The surface this nanobody covers is mostly one face of a helix near the C-terminus of an archaeal LysR family transcriptional regulator, together with the short tail after it and a patch on another helix. The structures here are models, and every effect on binding comes from a computed assessment of the interface rather than from an experiment.

Target: MKLKPKFKLWLEMDGKPIIGEGKADLLMEIYETGSLSAAARNLNISYRHAHEMVSELNERCGMEIIATEVGGASGGGTRLTKKGRKLVESYLAMKDGLENWLESQTI

Starting nanobody: QVQLQESGGGLVQAGGSLRLSCAVSGIISNFYYAYWYRQAPGKQRELVAIIFANGLALYADSAKGRFTISRDNTKNTVYLQMDNLKPEDTAVYYCNAFYMGRHYWGQGTQVTVSS

Predicted starting complex, target first:
Amino acid sequence: MKLKPKFKLWLEMDGKPIIGEGKADLLMEIYETGSLSAAARNLNISYRHAHEMVSELNERCGMEIIATEVGGASGGGTRLTKKGRKLVESYLAMKDGLENWLESQTI
Amino acid sequence: QVQLQESGGGLVQAGGSLRLSCAVSGIISNFYYAYWYRQAPGKQRELVAIIFANGLALYADSAKGRFTISRDNTKNTVYLQMDNLKPEDTAVYYCNAFYMGRHYWGQGTQVTVSS
């Protein structure tokens, strides 16, 4: 019998969930597109749901993970802060490393 | 621009040792995970070892007990110490960094273990 191991990964702070796959996907789409509405479309979720995810993330972290810039000559947008980039980088790297390691193990 | 360059490969007798180095540029130190992979002729590339930004190391079964991955964040360099080498360790060894959802590869360094 050949079984392929799987796992779910989320990061916590002070016992509270901060980021799992869904929020990491949203942060990466914001990073790639610069737009919360485009990120929501790409993930096939409502703008309202995406906005709630961003608000929850900023609140639980007690700092800005995502920042919104109001329009000017070049228009407004949404971006990851430096802390937001570090957060999603940590999640993605840990997930990728564990996935590759699991594939290299015999069960 | 992220660039990786491996060095330290060569010809070694079975039972011998080599230390591979991977110089990483274009990433601020300790913001990436690094991997060593290897590919023998006619075979698929396979994982050898992973080192996380915090220094935690994980090993493929084929490398356990003989290979040690490490990093020096002040030099932005990743190492693979290979001991008790066997002819089946003969391969091109590739360094890889994972950063912001992407893998970046070096050009590889040849390791040849003679019997």
């Amino acid at each position: 019998m050949k079984l392929k191991p799987k796992f779910k990964l989320w990061l916590e702070m002070d016992g509270k969930p901060i980021i799992g796959e869904g929020k990491a996907d949203l942060l990466m789409e914001i990073y790639e597109t610069g737009s919360l509405s485009a990120a929501a479309r790409n993930l096939n979720i409502s703008y309202r749901h995406a906005h709630e995810m961003v608000s929850e993330l900023n609140e639980r972290c007690g700092m800005e993970i995502i920042a919104t810039e109001v329009g000017g000559a070049s228009g407004g947008g949404t971006r990851l802060t430096k802390k937001g980039r570090k957060l999603v980088e940590s999640y993605l790297a840990m997930k990728d490393g564990l996935e590759n390691w699991l594939e290299s193990q015999t069960i | 621009q992220v660039q990786l360059q491996e060095s330290g490969g060569g010809l070694v007798q079975a039972g011998g040792s080599l230390r591979l180095s991977c110089a990483v540029s274009g990433i601020i130190s300790n913001f990436y995970y690094a991997y060593w992979y290897r590919q023998a002729p006619g075979k698929q590339r396979e994982l050898v070892a992973i080192i996380f930004a915090n220094g935690l190391a994980l090993y493929a079964d084929s490398a356990k007990g003989r290979f040690t991955i490490s990093r020096d964040n002040t030099k932005n360099t990743v190492y693979l110490q290979m001991d008790n080498l066997k002819p089946e360790d003969t391969a091109v060894y590739y360094c890889n960094a994972f950063y912001m959802g992407r893998h970046y590869w070096g050009q590889g360094t040849q390791v040849t273990v003679s019997s």

Numbering is sequential along each chain, not Kabat or IMGT. At the start, the binder's CDR3 covers the target's M28, Y31 and the helix from V88 to D96. CDR1 and CDR2 meet around the target's A93, M94 and G97, while CDR2 and the framework continue past N100 and W101 to the tail. Each candidate is made from the running best and compared with it.

The first candidate, M100A/G101A in CDR3, is predicted to impair binding. The binder's M100 lies against the target's M28, Y31, V88 and E89, while its G101 just grazes L92. Alanine probably cannot fill the methionine's largely hydrophobic niche, but the candidate has no reliable pose, and either edit could contribute.

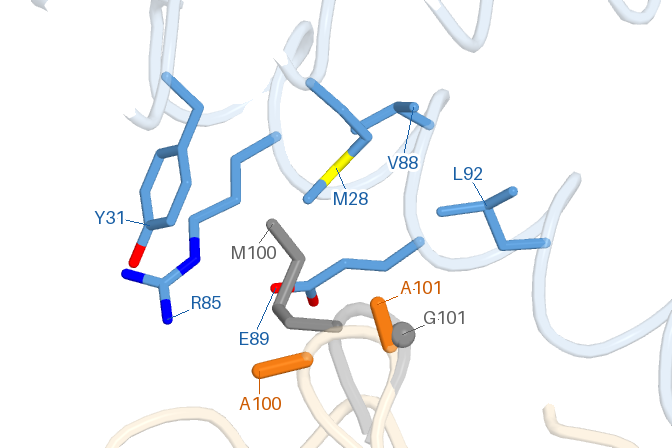
M100A/G101A near the target's M28, Y31, V88 and L92, with old side chains gray, new ones orange and target residues blue. Here and below, any dashes link polar atoms that lie close in one sampled model; the text goes by what most predictions agree on, which may be fewer bonds.

Y33W/I50K has a large negative predicted effect. Y33 in CDR1 rests on the target's A93 and M94, and I50 in CDR2 on G97 and W101. No dependable placement emerges. Extra bulk at the first position and a charge in the nonpolar surroundings of the second are both plausible causes.

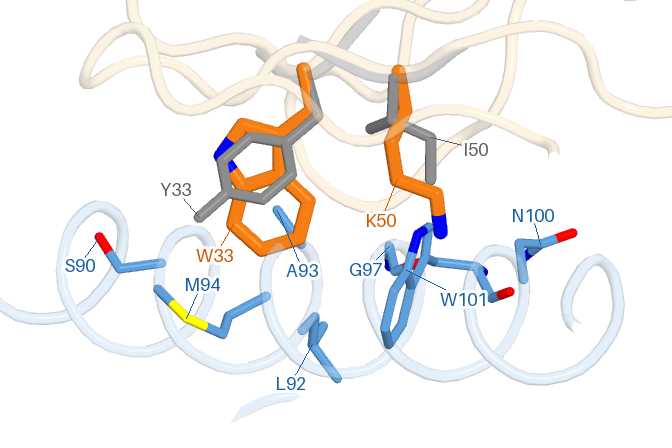
Y33W/I50K laid onto the earlier design's pose, by the target's A93, M94, G97 and W101.

Y35M/L58Y is predicted to impair binding severely. Y35 in CDR1 hydrogen-bonds to the target's D96 and the backbone of G97 and packs against G97 and N100, while L58 in CDR2 leans on W101. Methionine has no hydroxyl for those bonds, though with two edits and an uncertain pose the cause stays open.

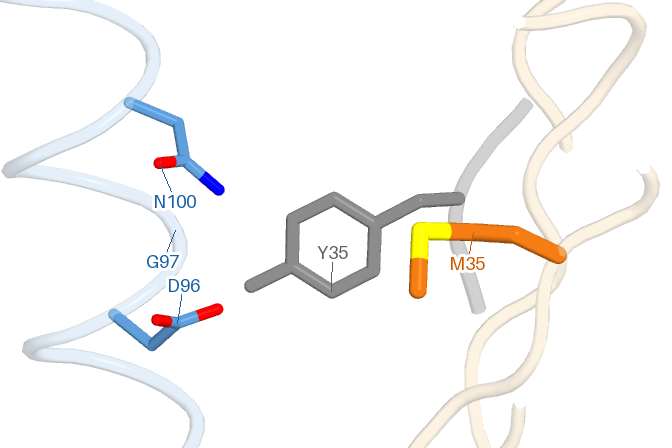
Y35M with the target's D96, G97 and N100.

For I50V alone, the predicted effect is strongly negative. Valine is only one carbon smaller than the isoleucine covering the target's G97 and W101, yet the binder no longer settles convincingly. Glycine offers no side chain to meet it, so the binder may need the extra reach.

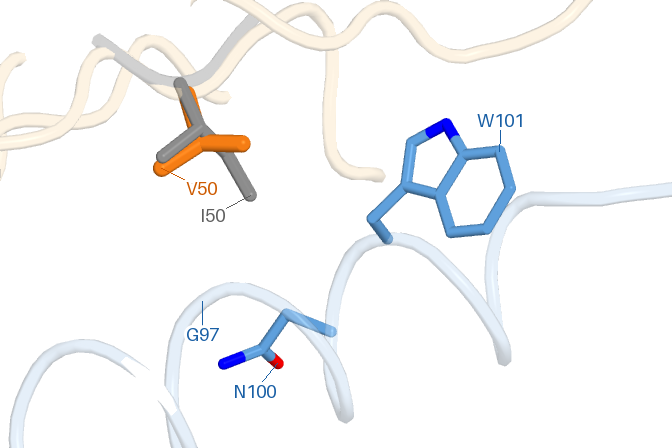
I50V with the target's G97, N100 and W101.

Y35R/F98N is predicted to impair binding greatly. F98 in CDR3 spreads over the target's L92, A93 and D96, a surface that small, polar asparagine would presumably cover poorly. Arginine at 35 could in principle pair with D96, but no trustworthy pose supports that idea.

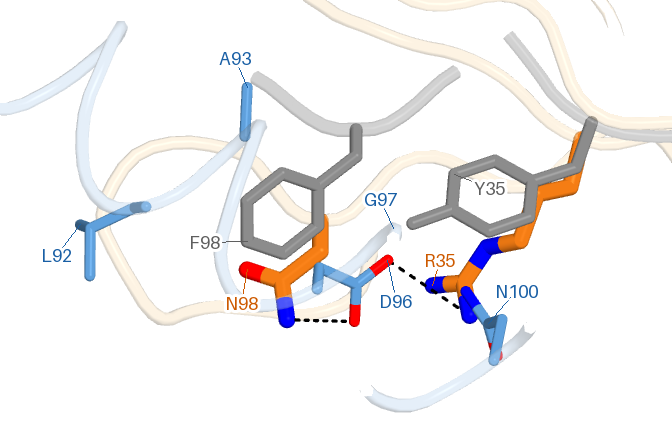
Y35R/F98N beside the target's L92, A93, D96, G97 and N100.

With Y33W/Y35F, the predicted effect is negative. Phenylalanine keeps the ring at 35 but lacks the hydroxyl that bonds to the target's D96 and G97, and tryptophan may crowd A93 and M94. The pose is too uncertain to separate these explanations.

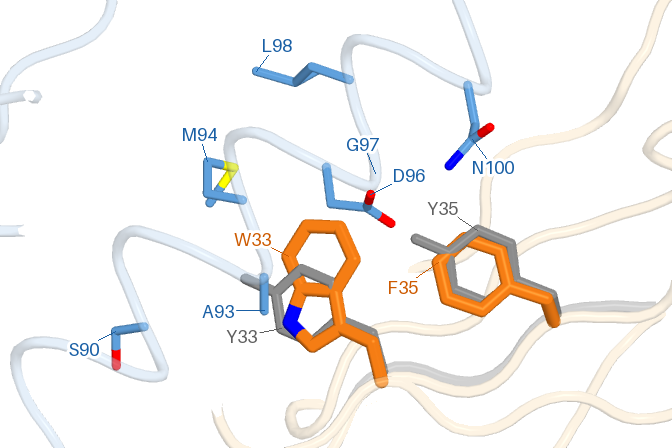
Y33W/Y35F by the target's A93, M94, D96, G97 and N100.

L58Y/F98L is predicted to impair binding heavily. It puts a ring where leucine meets the target's W101 and removes one from above L92, A93 and D96. Both sites stay largely hydrophobic, which suggests that shape matters too, although the modelling again finds no firm arrangement.

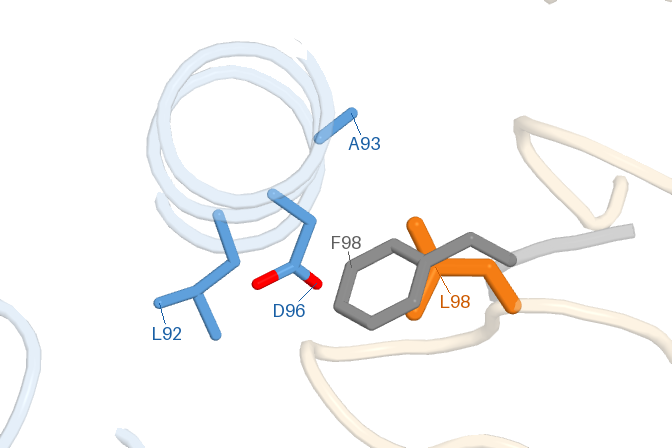
F98L with the target's L92, A93 and D96.

F31E/Y99L is predicted to improve binding and becomes the running best. In CDR1, F31 packed against the target's K86, whereas E31 only brushes E89. In CDR3, leucine at 99 keeps the tyrosine's contact with E89. An acid may suit the neighbourhood of the target's R85 and K86, but no salt bridge appears, and the contacts do not explain the gain.

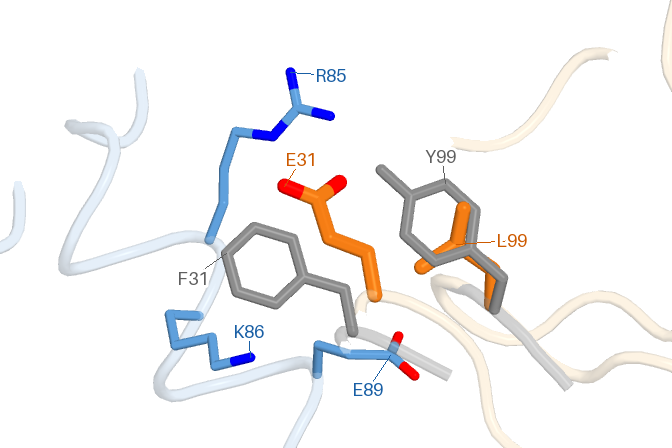
F31E/Y99L near the target's R85, K86 and E89.

Y33T has a positive predicted effect and is carried forward. Tyrosine simply rested on the target's A93, while threonine also hydrogen-bonds to its backbone. The binder's E31 now packs on E89 and bonds to S90, and I50 reaches N100, although Y59 and D61 lose some contacts with the tail. A smaller side chain may let CDR1 sit closer to the helix.

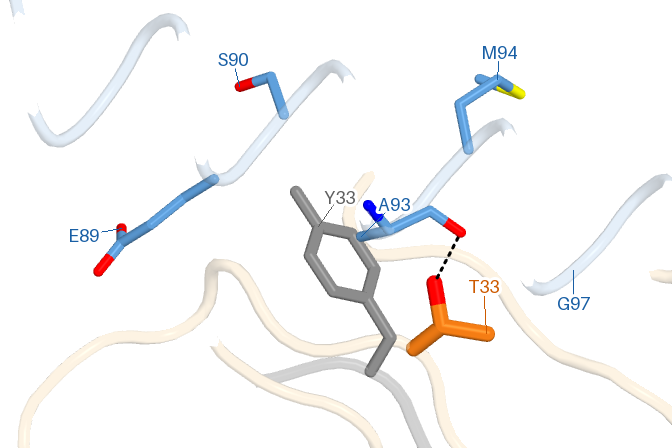
Y33T with the target's E89, S90, A93 and M94.

L58Y, this time alone, is predicted to impair binding. Tyrosine still touches the target's W101, but the binder's Y59 loses its backbone hydrogen bond to that residue, I50 leaves G97 and L47 leaves S104. The larger ring seems to nudge its neighbours off the helix, at a cost that a new contact between the binder's I28 and the target's R85 does not offset.

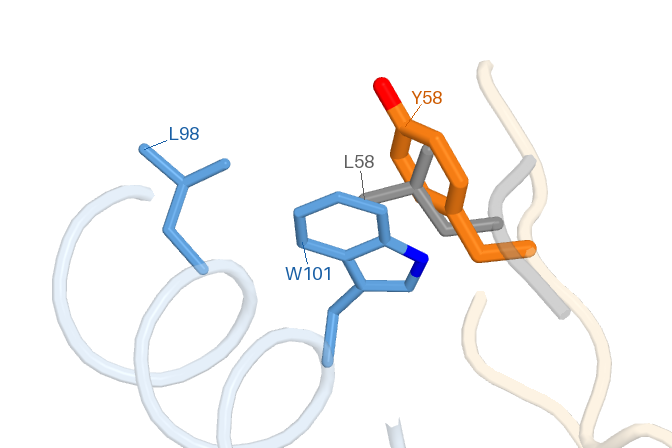
L58Y beside the target's L98 and W101.

G101L leaves predicted binding about the same and is not kept. Where glycine hardly reached the target's L92, leucine packs against both L92 and M28. There is apparently room at this edge of CDR3, but little reward for filling it.

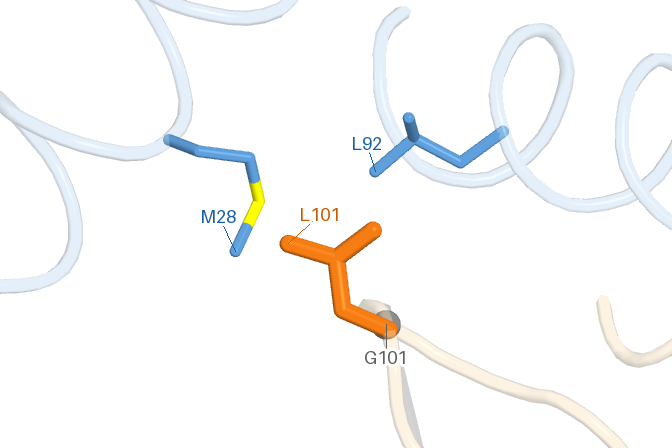
G101L with the target's M28 and L92.

The predicted effect of F98I is negative. Isoleucine keeps the contacts with the target's A93 and D96 but misses L92. The binder's L99 also comes off E89, and L47 off S104. The broad phenyl ring probably spans this stretch of helix better than a smaller side chain can.

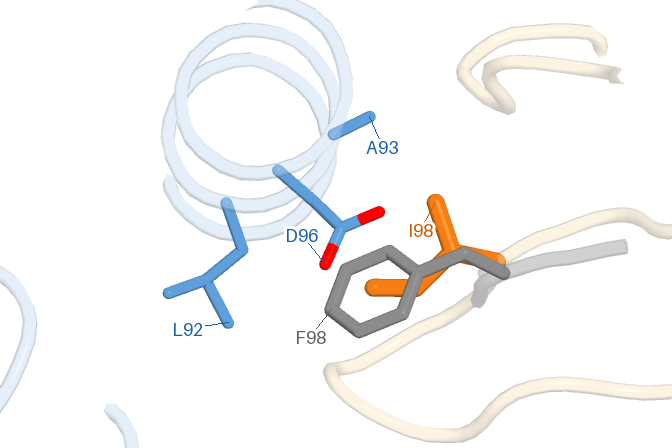
F98I against the target's L92, A93 and D96.

Y35W/F52L is predicted to impair binding sharply. In the running best, F52 in CDR2 covers the target's M94, G97 and L98. Leucine offers less surface there, and tryptophan at 35 is unlikely to reproduce the tyrosine's bonds to D96 and G97. Without a credible pose, neither edit can be singled out.

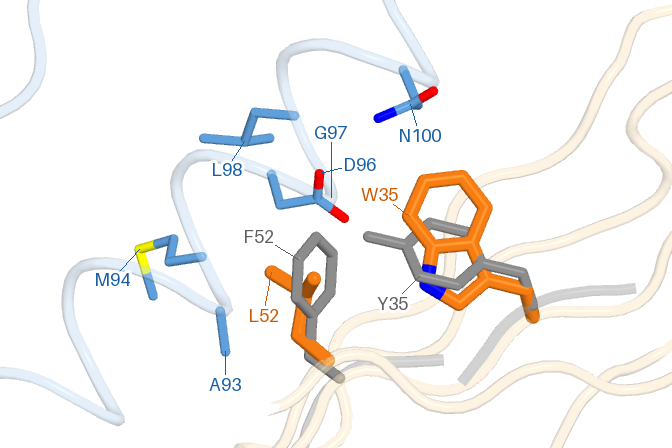
Y35W/F52L near the target's M94, D96, G97, L98 and N100.

I28S/A34G, both in CDR1, is predicted to improve binding, making this the running best. Neither position touches the target consistently, before or after. The binder's Y59 and D61 recover their contacts with Q105 and T106 in the tail, while E31 lets go of E89 and S90, and T33 loses its bond to A93. The effect looks indirect, perhaps a change in loop shape that reseats the binder.

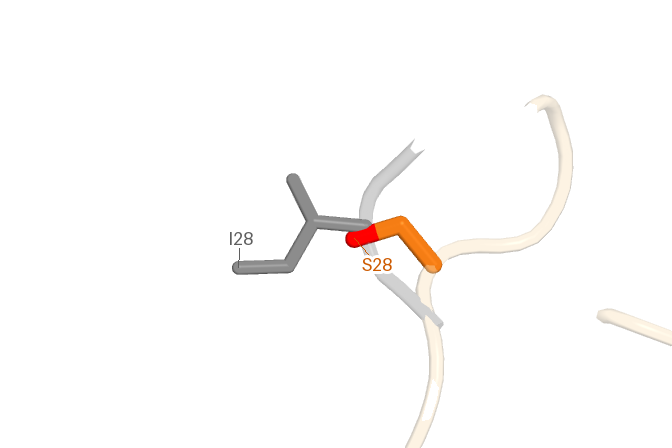
I28S, with no target residue close enough to be drawn.

For T33S, the predicted effect is neutral, so threonine stays. By now T33 only skims the target's A93, and serine does likewise. Being small may matter more here than the methyl group or any particular hydrogen bond.

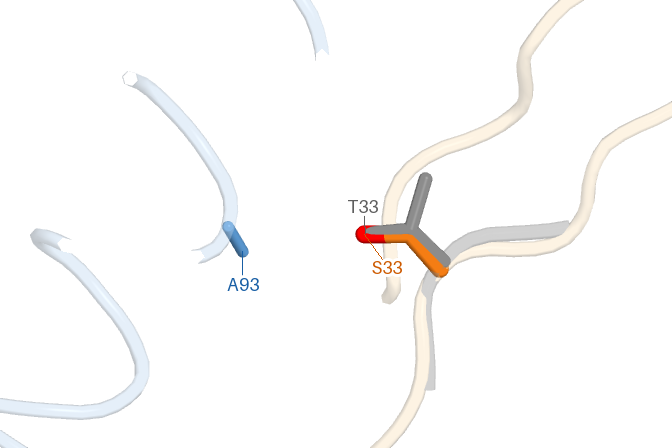
T33S next to the target's A93.

I50L/Y59V, both in CDR2, makes essentially no difference to predicted binding and is set aside. Leucine at 50 stays on the target's G97 but loses W101. Unlike valine, it keeps the size of isoleucine, which may be why it is tolerated. Position 59 bonds to the target's W101 and Q105 through its backbone, so valine preserves those bonds, and the binder's D61 adds a backbone bond to S104.

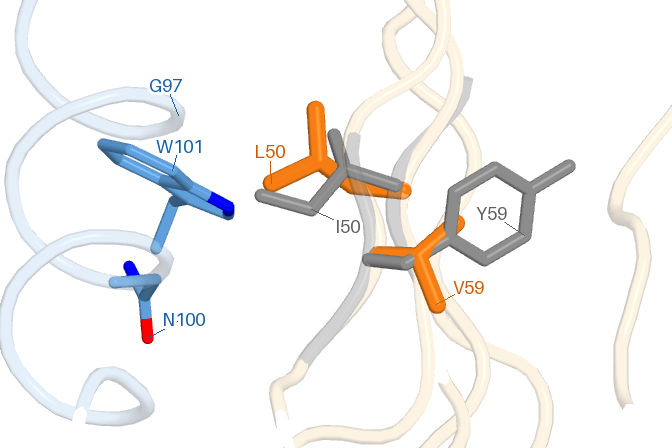
I50L/Y59V with the target's G97, N100 and W101.

T33Y/L99Y restores two original tyrosines, and its predicted effect is strongly negative. Y33 packs on the target's A93 and M94 again, and Y99 trades packing on E89 for a hydrogen bond to R85. Meanwhile, the binder's F52 loses A93 and G97. The ring at 33 may displace F52, which would fit the earlier gain from Y33T, though Y99 could share the responsibility.

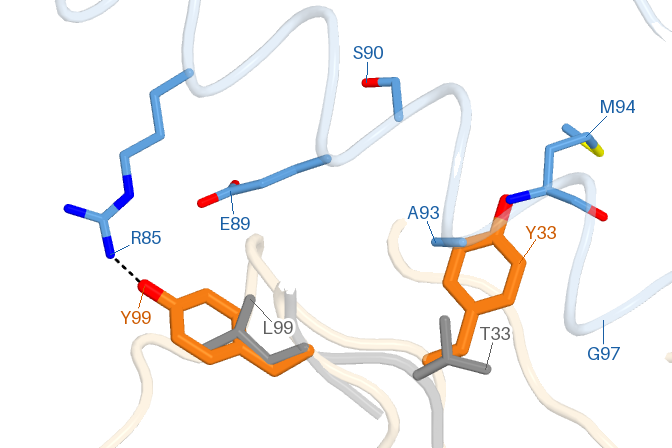
T33Y/L99Y by the target's R85, E89, A93, M94 and G97.

With F52Y, predicted binding is about unchanged, and the running best keeps phenylalanine. Tyrosine preserves the packing on the target's A93, M94 and G97 and adds hydrogen bonds to the backbone of M94 and L98. Those bonds may only repay the cost of taking a hydroxyl out of water.

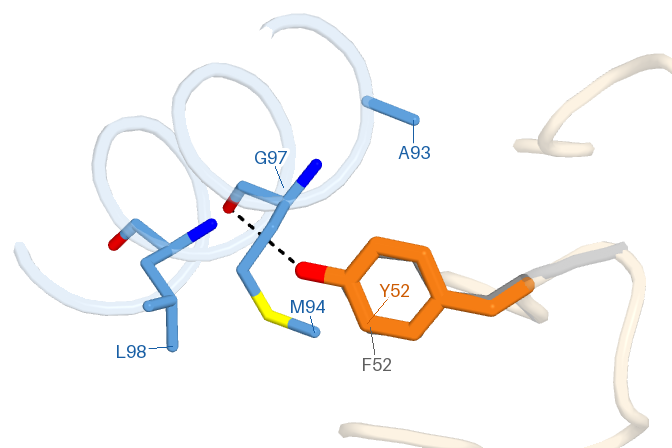
F52Y with the target's A93, M94, G97 and L98.

Y35I/F52V is predicted to impair binding by a wide margin. I35 makes only glancing contact with the target's D96 and N100, without the tyrosine's hydrogen bonds, and V52 scarcely reaches A93. The binder's I50 also loses W101, and D61 loosens its hold on the tail. Shrinking both rings probably leaves the middle of the helix poorly covered.

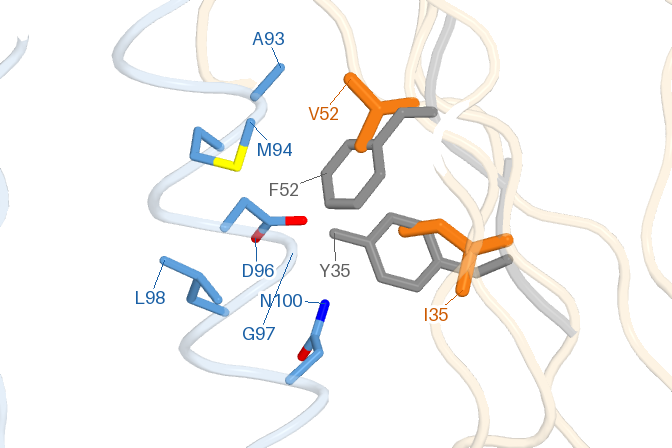
Y35I/F52V beside the target's A93, M94, D96, G97 and N100.

The best design overall is the I28S/A34G candidate, which carries I28S/F31E/Y33T/A34G/Y99L relative to the start. It is predicted to bind far better than the starting nanobody, and its interface is modelled with confidence.

Final nanobody: QVQLQESGGGLVQAGGSLRLSCAVSGISSNEYTGYWYRQAPGKQRELVAIIFANGLALYADSAKGRFTISRDNTKNTVYLQMDNLKPEDTAVYYCNAFLMGRHYWGQGTQVTVSS

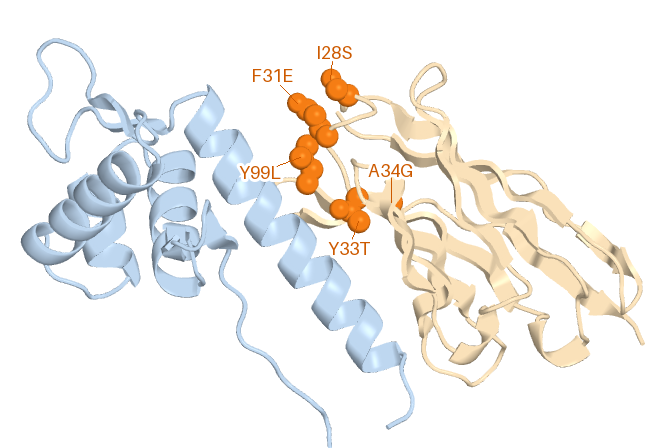
The whole final complex, with the target pale blue, the binder pale orange and side chains that differ from the start as orange spheres.

For this target, the predictions favor a binder that closely covers the helix around A93 and G97, where the target's own side chains offer little. That means phenylalanine at binder position 98, phenylalanine or tyrosine at 52, isoleucine or a similarly sized aliphatic residue at 50, and leucine at 58 against the target's W101. Tyrosine at 35 supplies both packing and hydrogen bonds to the target's D96 and G97. Every candidate replacing it fares worse, though each also carries another edit.

Around that core, the favored design has M100 in the niche by the target's M28, Y31 and V88, L99 on E89, and a small threonine or serine at 33. The binder's Y37, H103, D61 and K64 hydrogen-bond to the target's N100, D96, T106 and Q105 respectively, though their importance is untested. Position 59 appears to work through its backbone, and E31, S28 and G34 come from paired edits whose individual contributions are unknown.

The predictions argue against bulky rings at binder positions 33 and 58, against valine at 50, and against trading the rings at 35, 52 and 98 for smaller side chains. Extra contacts, such as those from leucine at 101 or a hydroxyl at 52, do not by themselves bring a predicted gain.